Designing a nanobody against a Euzebya DUF952 protein

The target is a DUF952 domain-containing protein from Euzebya: MTAGPVIVHVIGRDEWAAVADVLAPASLEVEGFVHCADPDQVAGVIERYYADRDDLLLLQIDVGRVEAPIVREDTTGRGEAFPHVYGPIPRAAVVDVTPA

The starting binder is a nanobody, numbered sequentially along its chain: DVQLVESGGGLVQPGGSLRLSCAASGDIDGFYRMGWYRQAPGKQRELVATILLDGRAKYADSVKGRFTISRDNAKNTVYLQMNSLRPEDTAVYYCNARQDPWDPRGEEYWGQGTLVTVSS

Predicted starting complex, target first:
């Protein structure tokens, strides 16, 4: 019942509805990793990048169910590192879905 | 308003080299991700290379070892050095840029394209 450590992925409702066995957003192909955030970073991500969106979901991802490497990196140079997942995330690793 | 303008395309012999440039103009501070796509006649547009703000690059398998992407962040400009060109590289090359790292459906900018013809 109690989830282990989690990271969060922001996704649109339609995109989530289309996910079957694995979560593999376009960034995985184009950049090589999935963009995620630690729970305490989520509010800042929403405010900075998604302030005017009402179609977004927060996927709570159980780190223990993710086999791909998770690397905390600052790829923007803004002084804040985010967890990047270097591979597809099993749908089963998503342990909660809430509106953003 | 933001515009991406490609240059450097042209006619080149097999085995030759070309360097593409794409400069951004308009009221924008910069781009998280810049890149190049290409589209040959009758084919779908395909990713060629991308480069992130920190310089990390990713390449399509078909161009690895022959093409090098680079960027000048102060000029909001991305480059594609294309070496050992083959007839199969003939395509319109499009500059692409994304301002922010989050939400792959966020704002993307596309150039008008520059034609590269590799022919003997």
């Amino acid at each position: 019942m109690t989830a282990g450590p989690v990271i969060v992925h922001v996704i649109g409702r339609d995109e989530w509805a289309a996910v079957a066995d694995v979560l593999a957003p376009a960034s995985l192909e184009v950049e090589g990793f999935v963009h995620c955030a630690d729970p305490d970073q989520v509010a800042g991500v929403i405010e900075r990048y998604y302030a005017d969106r009402d179609d977004l979901l927060l996927l709570q991802i159980d780190v223990g169910r993710v086999e791909a490497p998770i690397v905390r990196e600052d790829t923007t140079g803004r002084g804040e590192a985010f967890p990047h997942v270097y591979g597809p995330i099993p749908r089963a690793a998503v342990v909660d879905v809430t509106p953003a | 308003d933001v515009q991406l303008v490609e240059s450097g395309g042209g006619l080149v012999q097999p085995g030759g080299s070309l360097r593409l440039s794409c400069a951004a103009s308009g009221d924008i501070d910069g781009f998280y991700r810049m890149g190049w796509y290409r589209q040959a006649p009758g084919k779908q547009r395909e990713l060629v290379a991308t480069i992130l703000l920190d310089g990390r690059a990713k390449y399509a398998d078909s161009v690895k070892g022959r093409f090098t992407i680079s960027r000048d962040n102060a000029k909001n400009t991305v480059y594609l050095q294309m070496n050992s060109l083959r007839p199969e590289d003939t395509a319109v090359y499009y500059c692409n840029a994304r301002q922010d790292p989050w939400d792959p459906r966020g704002e993307e900018y596309w150039g008008q394209g520059t034609l590269v013809t590799v022919s003997s």

Every structure here, and every gain, loss or tie in binding, is computed rather than measured.

What happens to predicted affinity when L53F is introduced into the binder? Result: it holds steady. In the binder's CDR2, leucine touches the target's loop residue Thr76, and the larger phenylalanine also reaches Gly77. That extra contact seems to add little, so the starting binder remains the best design so far.

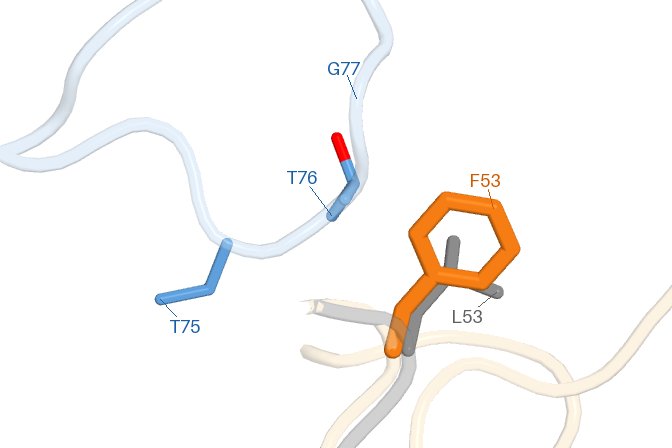
L53F beside target Thr75, Thr76 and Gly77, with the old side chain gray, the new one orange and the target blue. These views use one predicted model apiece and draw its polar contacts as dashes; some don't hold up in repeat predictions, and the text doesn't count them.

Is the interaction likely to be reinforced by L53W/P101F? Result: no, it is predicted to be undermined. Despite its size, Trp53 touches only target Thr76, as leucine did. In CDR3, Phe101 trades proline's contact with target Tyr49 for His35 and Thr76. Losing proline may loosen the loop, but either change could be responsible.

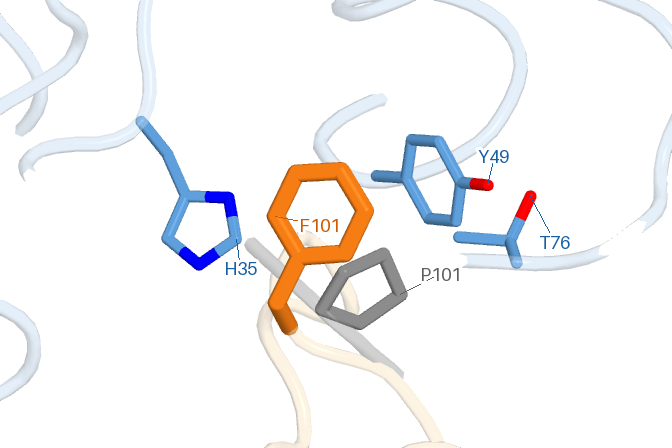
P101F with target His35, Tyr49 and Thr76.

Does L53F/D54N help, hurt or make no difference? Result: it helps in the prediction, and this mutant becomes the best design so far. Phe53 again covers target Thr76 and Gly77. Asn54 keeps aspartate's contact with target Thr75 and adds a hydrogen bond to the backbone of Asp74, while the binder's Tyr32 gains one to target His35. Since L53F alone was neutral, D54N appears to make the difference, perhaps because a neutral amide suits this acidic loop better than another negative charge.

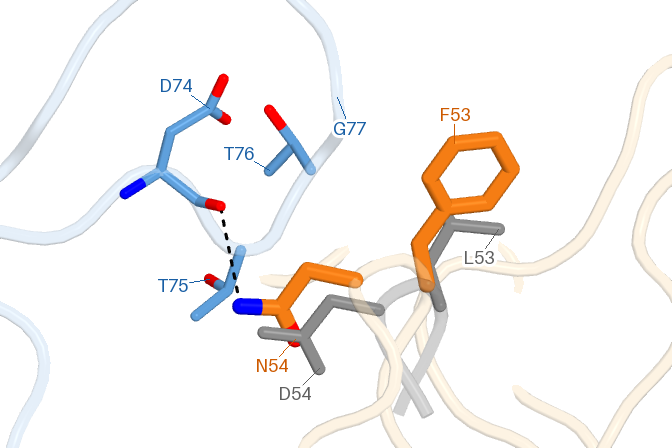
L53F/D54N with target Asp74, Thr75, Thr76 and Gly77.

What happens to binding in the Y32K mutant? Result: it is predicted to go down. Tyr32, in the binder's CDR1, hydrogen-bonds to target Glu31 and His35 and rests against Thr75 and Thr76. Lysine holds only Thr76, with a bond to its backbone, and brings a positive charge near target Arg78. Contacts shift elsewhere too, but the lost ring and the charge repulsion are plausible causes.

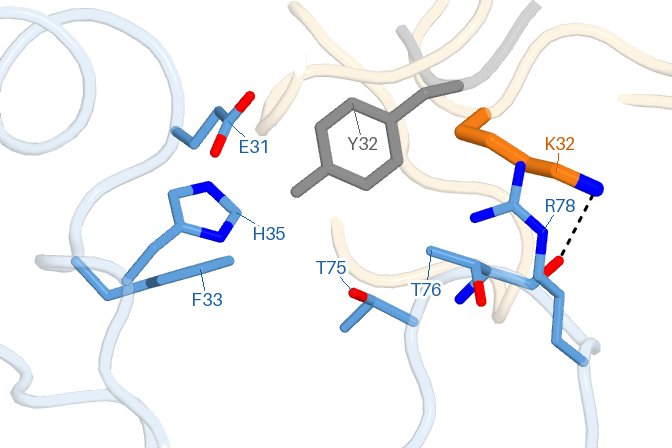
Y32K with target Glu31, Phe33, His35, Thr75, Thr76 and Arg78.

If the binder carried Y32I/D103Q, would its modelled binding get stronger? Result: no, it would weaken. Ile32 cannot make tyrosine's side-chain hydrogen bonds and touches only target Thr76. In CDR3, Gln103 gives up aspartate's salt bridge to target Arg53 and bonds to the backbone of Tyr49 instead. The binder's Arg105 also loses its salt bridge to target Asp55. The damage at position 32 resembles that seen with lysine, though both changes may contribute.

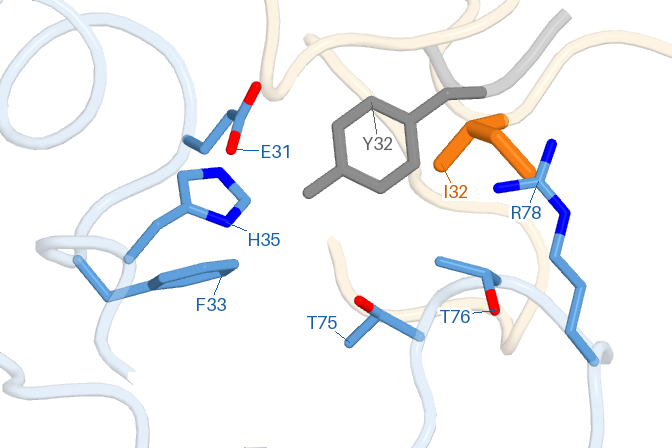
Y32I with target Glu31, Phe33, His35, Thr75, Thr76 and Arg78.

Does Y32W/L52Y make the binder stickier? Result: no, it is predicted to be far less sticky. The binder's Tyr32 and its CDR2 residue Leu52 both lie against target Glu31 and Thr75, so enlarging both may crowd a shared space. That is only a guess, because the mutant cannot be placed reliably on the target.

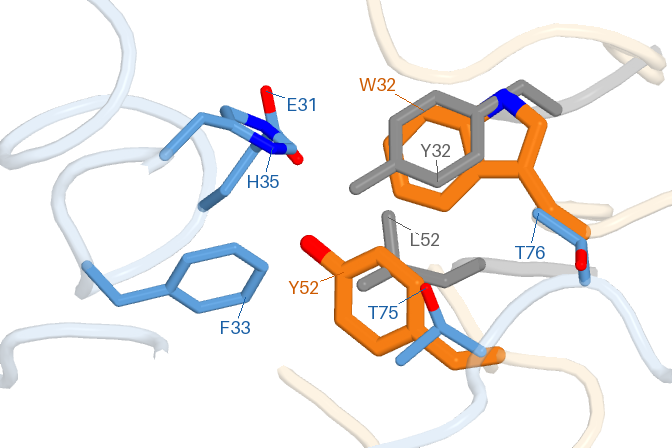
Y32W/L52Y with target Glu31, Phe33, His35, Thr75 and Thr76.

What happens to predicted affinity with W102M/P104E, both in CDR3? Result: it rises, and this mutant is now the best design so far. Tryptophan filled a pocket lined by target Val10, His35, Cys36, Ala37, Val45, Tyr49 and Phe82, whereas methionine reaches only Val45, Tyr49 and Tyr50. Pro104 had no lasting contact, and Glu104 sits near the like-charged target Glu15. These contacts do not explain the gain.

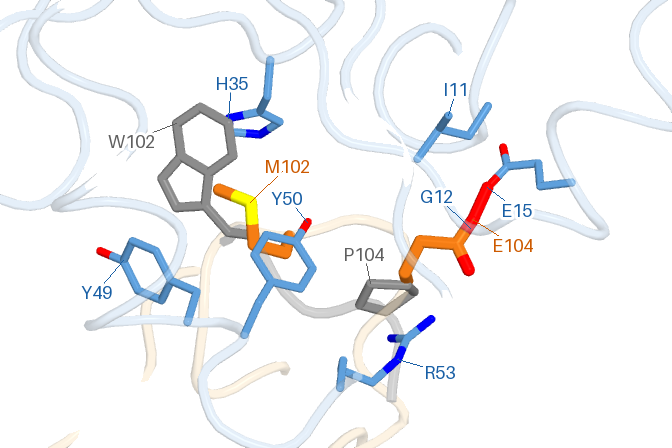
W102M/P104E with target Ile11, Gly12, Glu15, His35, Tyr49, Tyr50 and Arg53.

Is the interaction likely to be reinforced by M102W? Result: yes, it is predicted to be, and this mutant takes over as the best design so far. The restored tryptophan keeps methionine's partners, regains target His35, Cys36, Ala37 and Phe82, and makes a backbone hydrogen bond to Tyr50. Its broad ring probably fills this largely hydrophobic pocket better. The mutant differs from the L53F/D54N design only by P104E, so that change earns credit for the earlier gain, possibly through an effect on loop shape.

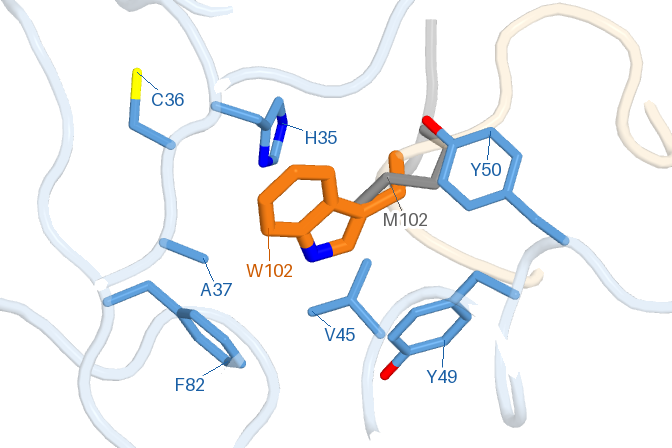
M102W with target His35, Cys36, Ala37, Val45, Tyr49, Tyr50 and Phe82.

How would you rate L52T/D100K: helpful, harmful or neutral? Result: it hurts predicted binding badly. The smaller, more polar Thr52 keeps target Thr75 but loses leucine's contacts with Glu31 and Phe33. In CDR3, Lys100 touches target Tyr49 just as aspartate did, although the charge is reversed, and the binder's Trp102 loses its backbone bond to target Tyr50. Poorer packing at position 52 is a plausible cause, but the new charge may matter too.

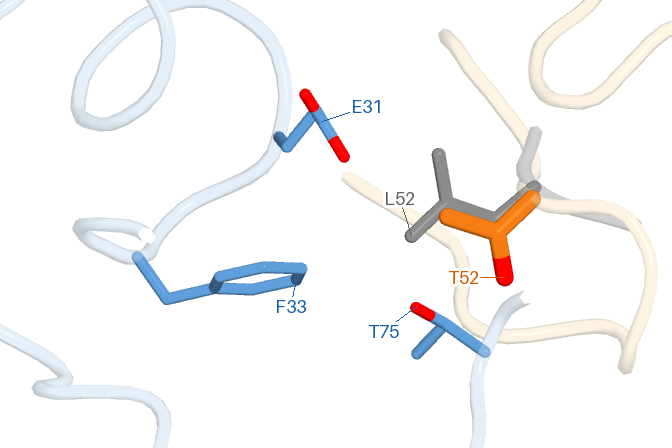
L52T with target Glu31, Phe33 and Thr75.

What happens to binding in the T50V/R105W mutant? Result: it is expected to drop sharply. The binder's Thr50, in CDR2, hydrogen-bonds to the backbone of target Val30; valine has a similar shape but no hydroxyl, and merely touches that residue. Trp105 abandons arginine's salt bridge to target Asp55 for contacts with Ile11, Glu15 and Tyr50, including a hydrogen bond to Glu15. The new contacts apparently fail to make up for the polar links lost.

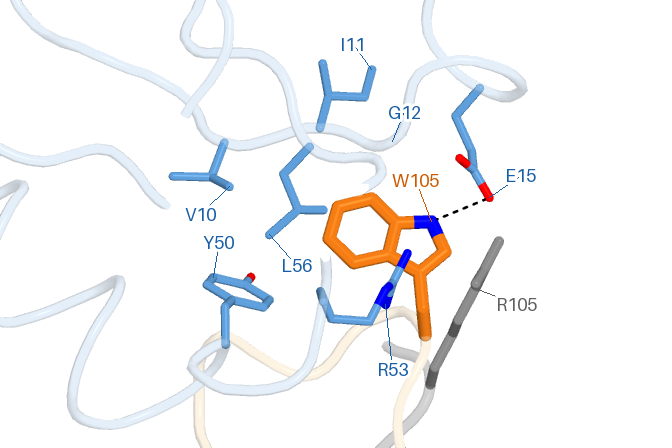
R105W with target Val10, Ile11, Gly12, Glu15, Tyr50, Arg53 and Leu56.

If the binder carried Y32H/F53V, would its modelled binding get stronger? Result: no, it would weaken greatly. His32 preserves the hydrogen bond to target Glu31 but loses tyrosine's packing, including against His35, Thr75 and Thr76. Val53 keeps target Thr76 and lets go of Gly77. Both side chains shrink beside the same loop, suggesting that the hydrogen bond is not enough without close packing around it.

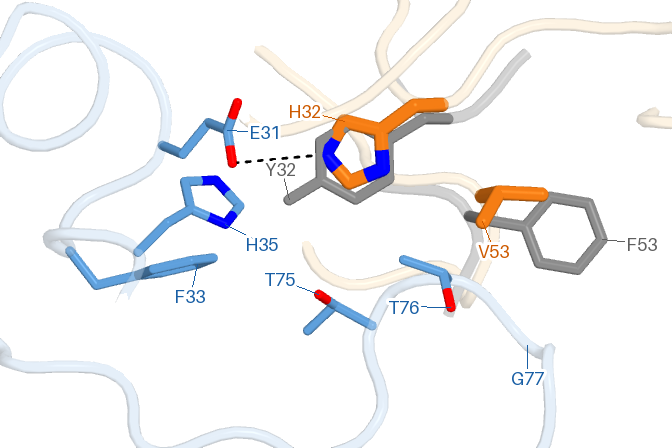
Y32H/F53V with target Glu31, Phe33, His35, Thr75, Thr76 and Gly77.

Does R33V/T50F make the binder stickier? Result: no, it is predicted to be much less sticky. The binder's Arg33, in CDR1, lies against target Val30 and forms a salt bridge with Glu31, while its Thr50 bonds to the Val30 backbone. Neither new side chain can supply those polar links, and phenylalanine adds bulk. No dependable bound arrangement emerges, so this explanation rests on the old contacts alone.

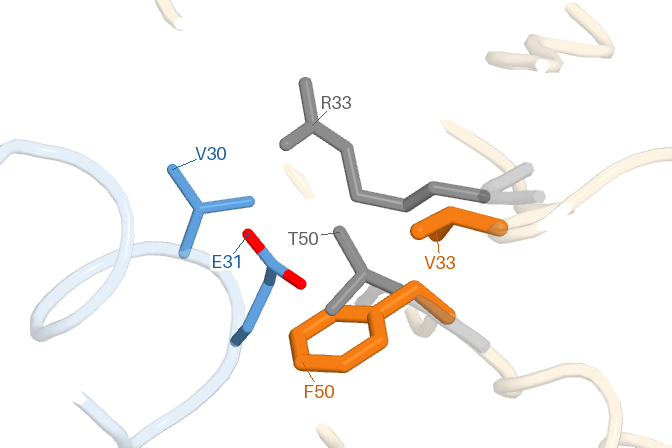
R33V/T50F with target Val30 and Glu31.

What happens to predicted affinity when D100V/W102S is introduced? Result: it falls steeply. Val100 still touches target Tyr49, but Ser102 keeps only Tyr50, to which it hydrogen-bonds, and leaves the pocket vacant. The binder's Asp103 moves from target Tyr50 and Arg53 to Ser27, while its Glu104 picks up Arg53. Given tryptophan's advantage over methionine, the emptied pocket is the likeliest cause.

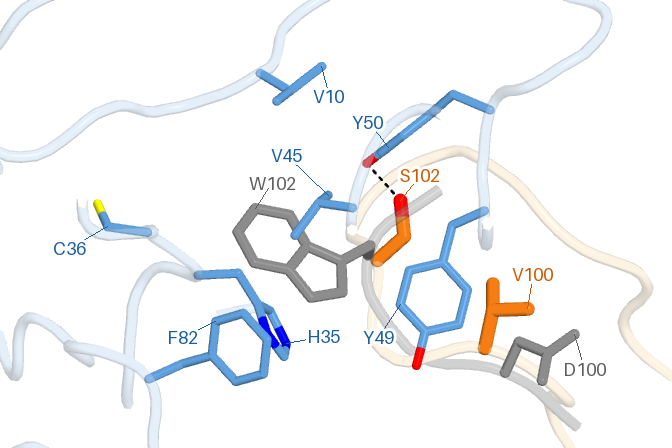
D100V/W102S with target Val10, His35, Cys36, Val45, Tyr49, Tyr50 and Phe82.

Is the interaction likely to be reinforced by P101F/R105N? Result: no, it is predicted to be severely undermined. Phe101 keeps proline's contacts with target Tyr49 and Thr76 and adds His35 and Phe82. Asn105 loses the salt bridge to target Asp55 and only grazes Arg53, and the binder's Asp103 loses its backbone bond to target Tyr50. The lost bridge or a less constrained CDR3 could outweigh the added packing.

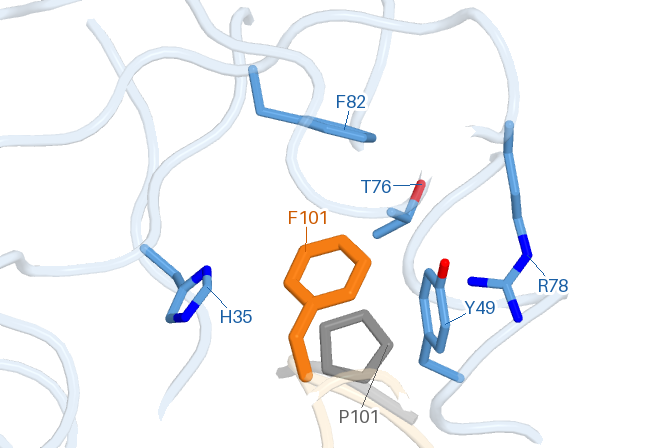
P101F with target His35, Tyr49, Thr76, Arg78 and Phe82.

Is F53R/D103N helpful, harmful or neutral? Result: it is neutral in the prediction, and the best design so far stands. The binder's new arginine touches target Thr76 but not Gly77. Asn103 replaces the salt bridge to the target's Arg53 with hydrogen bonds to that residue, Asp52 and the backbone of Tyr49. The binder's Glu104 takes over the salt bridge, which may be why losing the aspartate is tolerated.

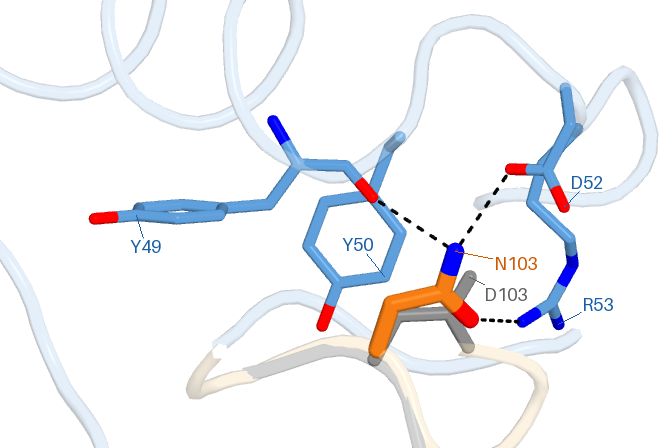
D103N with target Tyr49, Tyr50, Asp52 and Arg53.

What happens to binding in the L52I/R56F mutant? Result: it is predicted to go down. Ile52 retains leucine's contacts with target Glu31, Phe33 and Thr75. Further along CDR2, Phe56 rests against target Glu73 and Thr75 but loses arginine's salt bridge to Glu73 and hydrogen bond to Tyr86. That makes R56F the stronger suspect, since a nonpolar ring is a poor partner for a carboxylate.

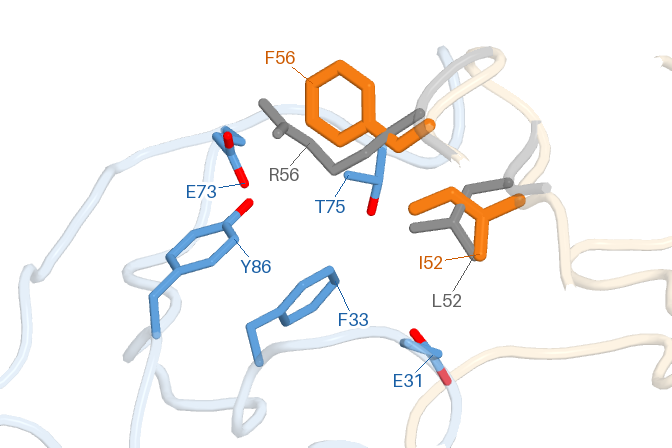
L52I/R56F with target Glu31, Phe33, Glu73, Thr75 and Tyr86.

If the binder carried L52G/F53Y, would its modelled binding get stronger? Result: no, it would be far weaker. Tyr53 covers target Thr76 and Gly77 as phenylalanine did. Gly52, with no side chain, loses hold of target Glu31, Phe33 and Thr75, and CDR3 sheds some contact with target Tyr49 and Tyr50. The gap at position 52, perhaps with a floppier CDR2, is the more probable cause.

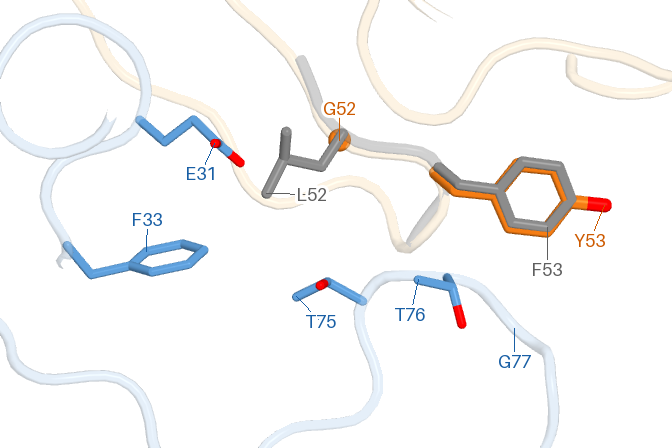
L52G/F53Y with target Glu31, Phe33, Thr75, Thr76 and Gly77.

The best design overall carries L53F/D54N/P104E and is predicted to bind far better than the start, with a confidently modelled interface: DVQLVESGGGLVQPGGSLRLSCAASGDIDGFYRMGWYRQAPGKQRELVATILFNGRAKYADSVKGRFTISRDNAKNTVYLQMNSLRPEDTAVYYCNARQDPWDERGEEYWGQGTLVTVSS

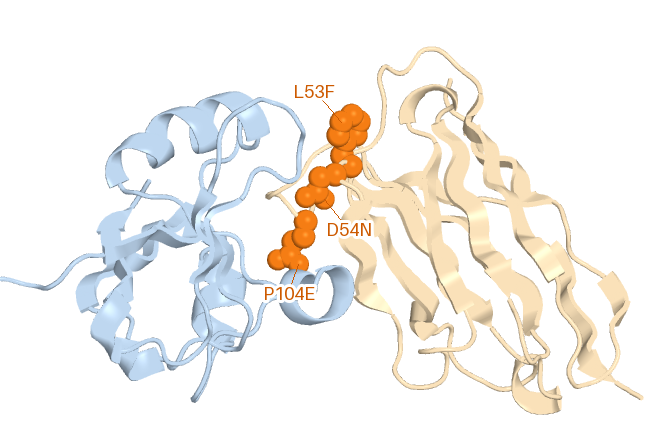
The whole final complex, with the target pale blue, the binder pale orange and the side chains that differ from the start as orange spheres.

What does this target want from a binder? The predictions favor tryptophan at binder position 102, filling the pocket around target His35, Val45, Tyr49 and Phe82, and tyrosine at 32, spanning target Glu31, His35, Thr75 and Thr76. They also favor a leucine-sized hydrophobic side chain at 52, against target Phe33. Around these, the best design keeps polar partners: Arg33 for target Glu31, Thr50 and Lys58 for the backbone of target Val30 and Glu29, Arg56 for target Glu73 and Tyr86, and Arg105 for target Asp55. Support for these is less direct, as none was changed alone and Lys58 was never changed.

Neutral asparagine is preferred at binder position 54 and glutamate at 104, although Glu104 has no steady target contact in the final model. Position 53 tolerates some variety, and 103 appears to accept aspartate or asparagine facing target Arg53. The predictions argue against replacing the binder's Tyr32, shrinking its side chains at 52 or 102, and trading its Pro101 or its polar links for bulky rings simply to touch more of the target.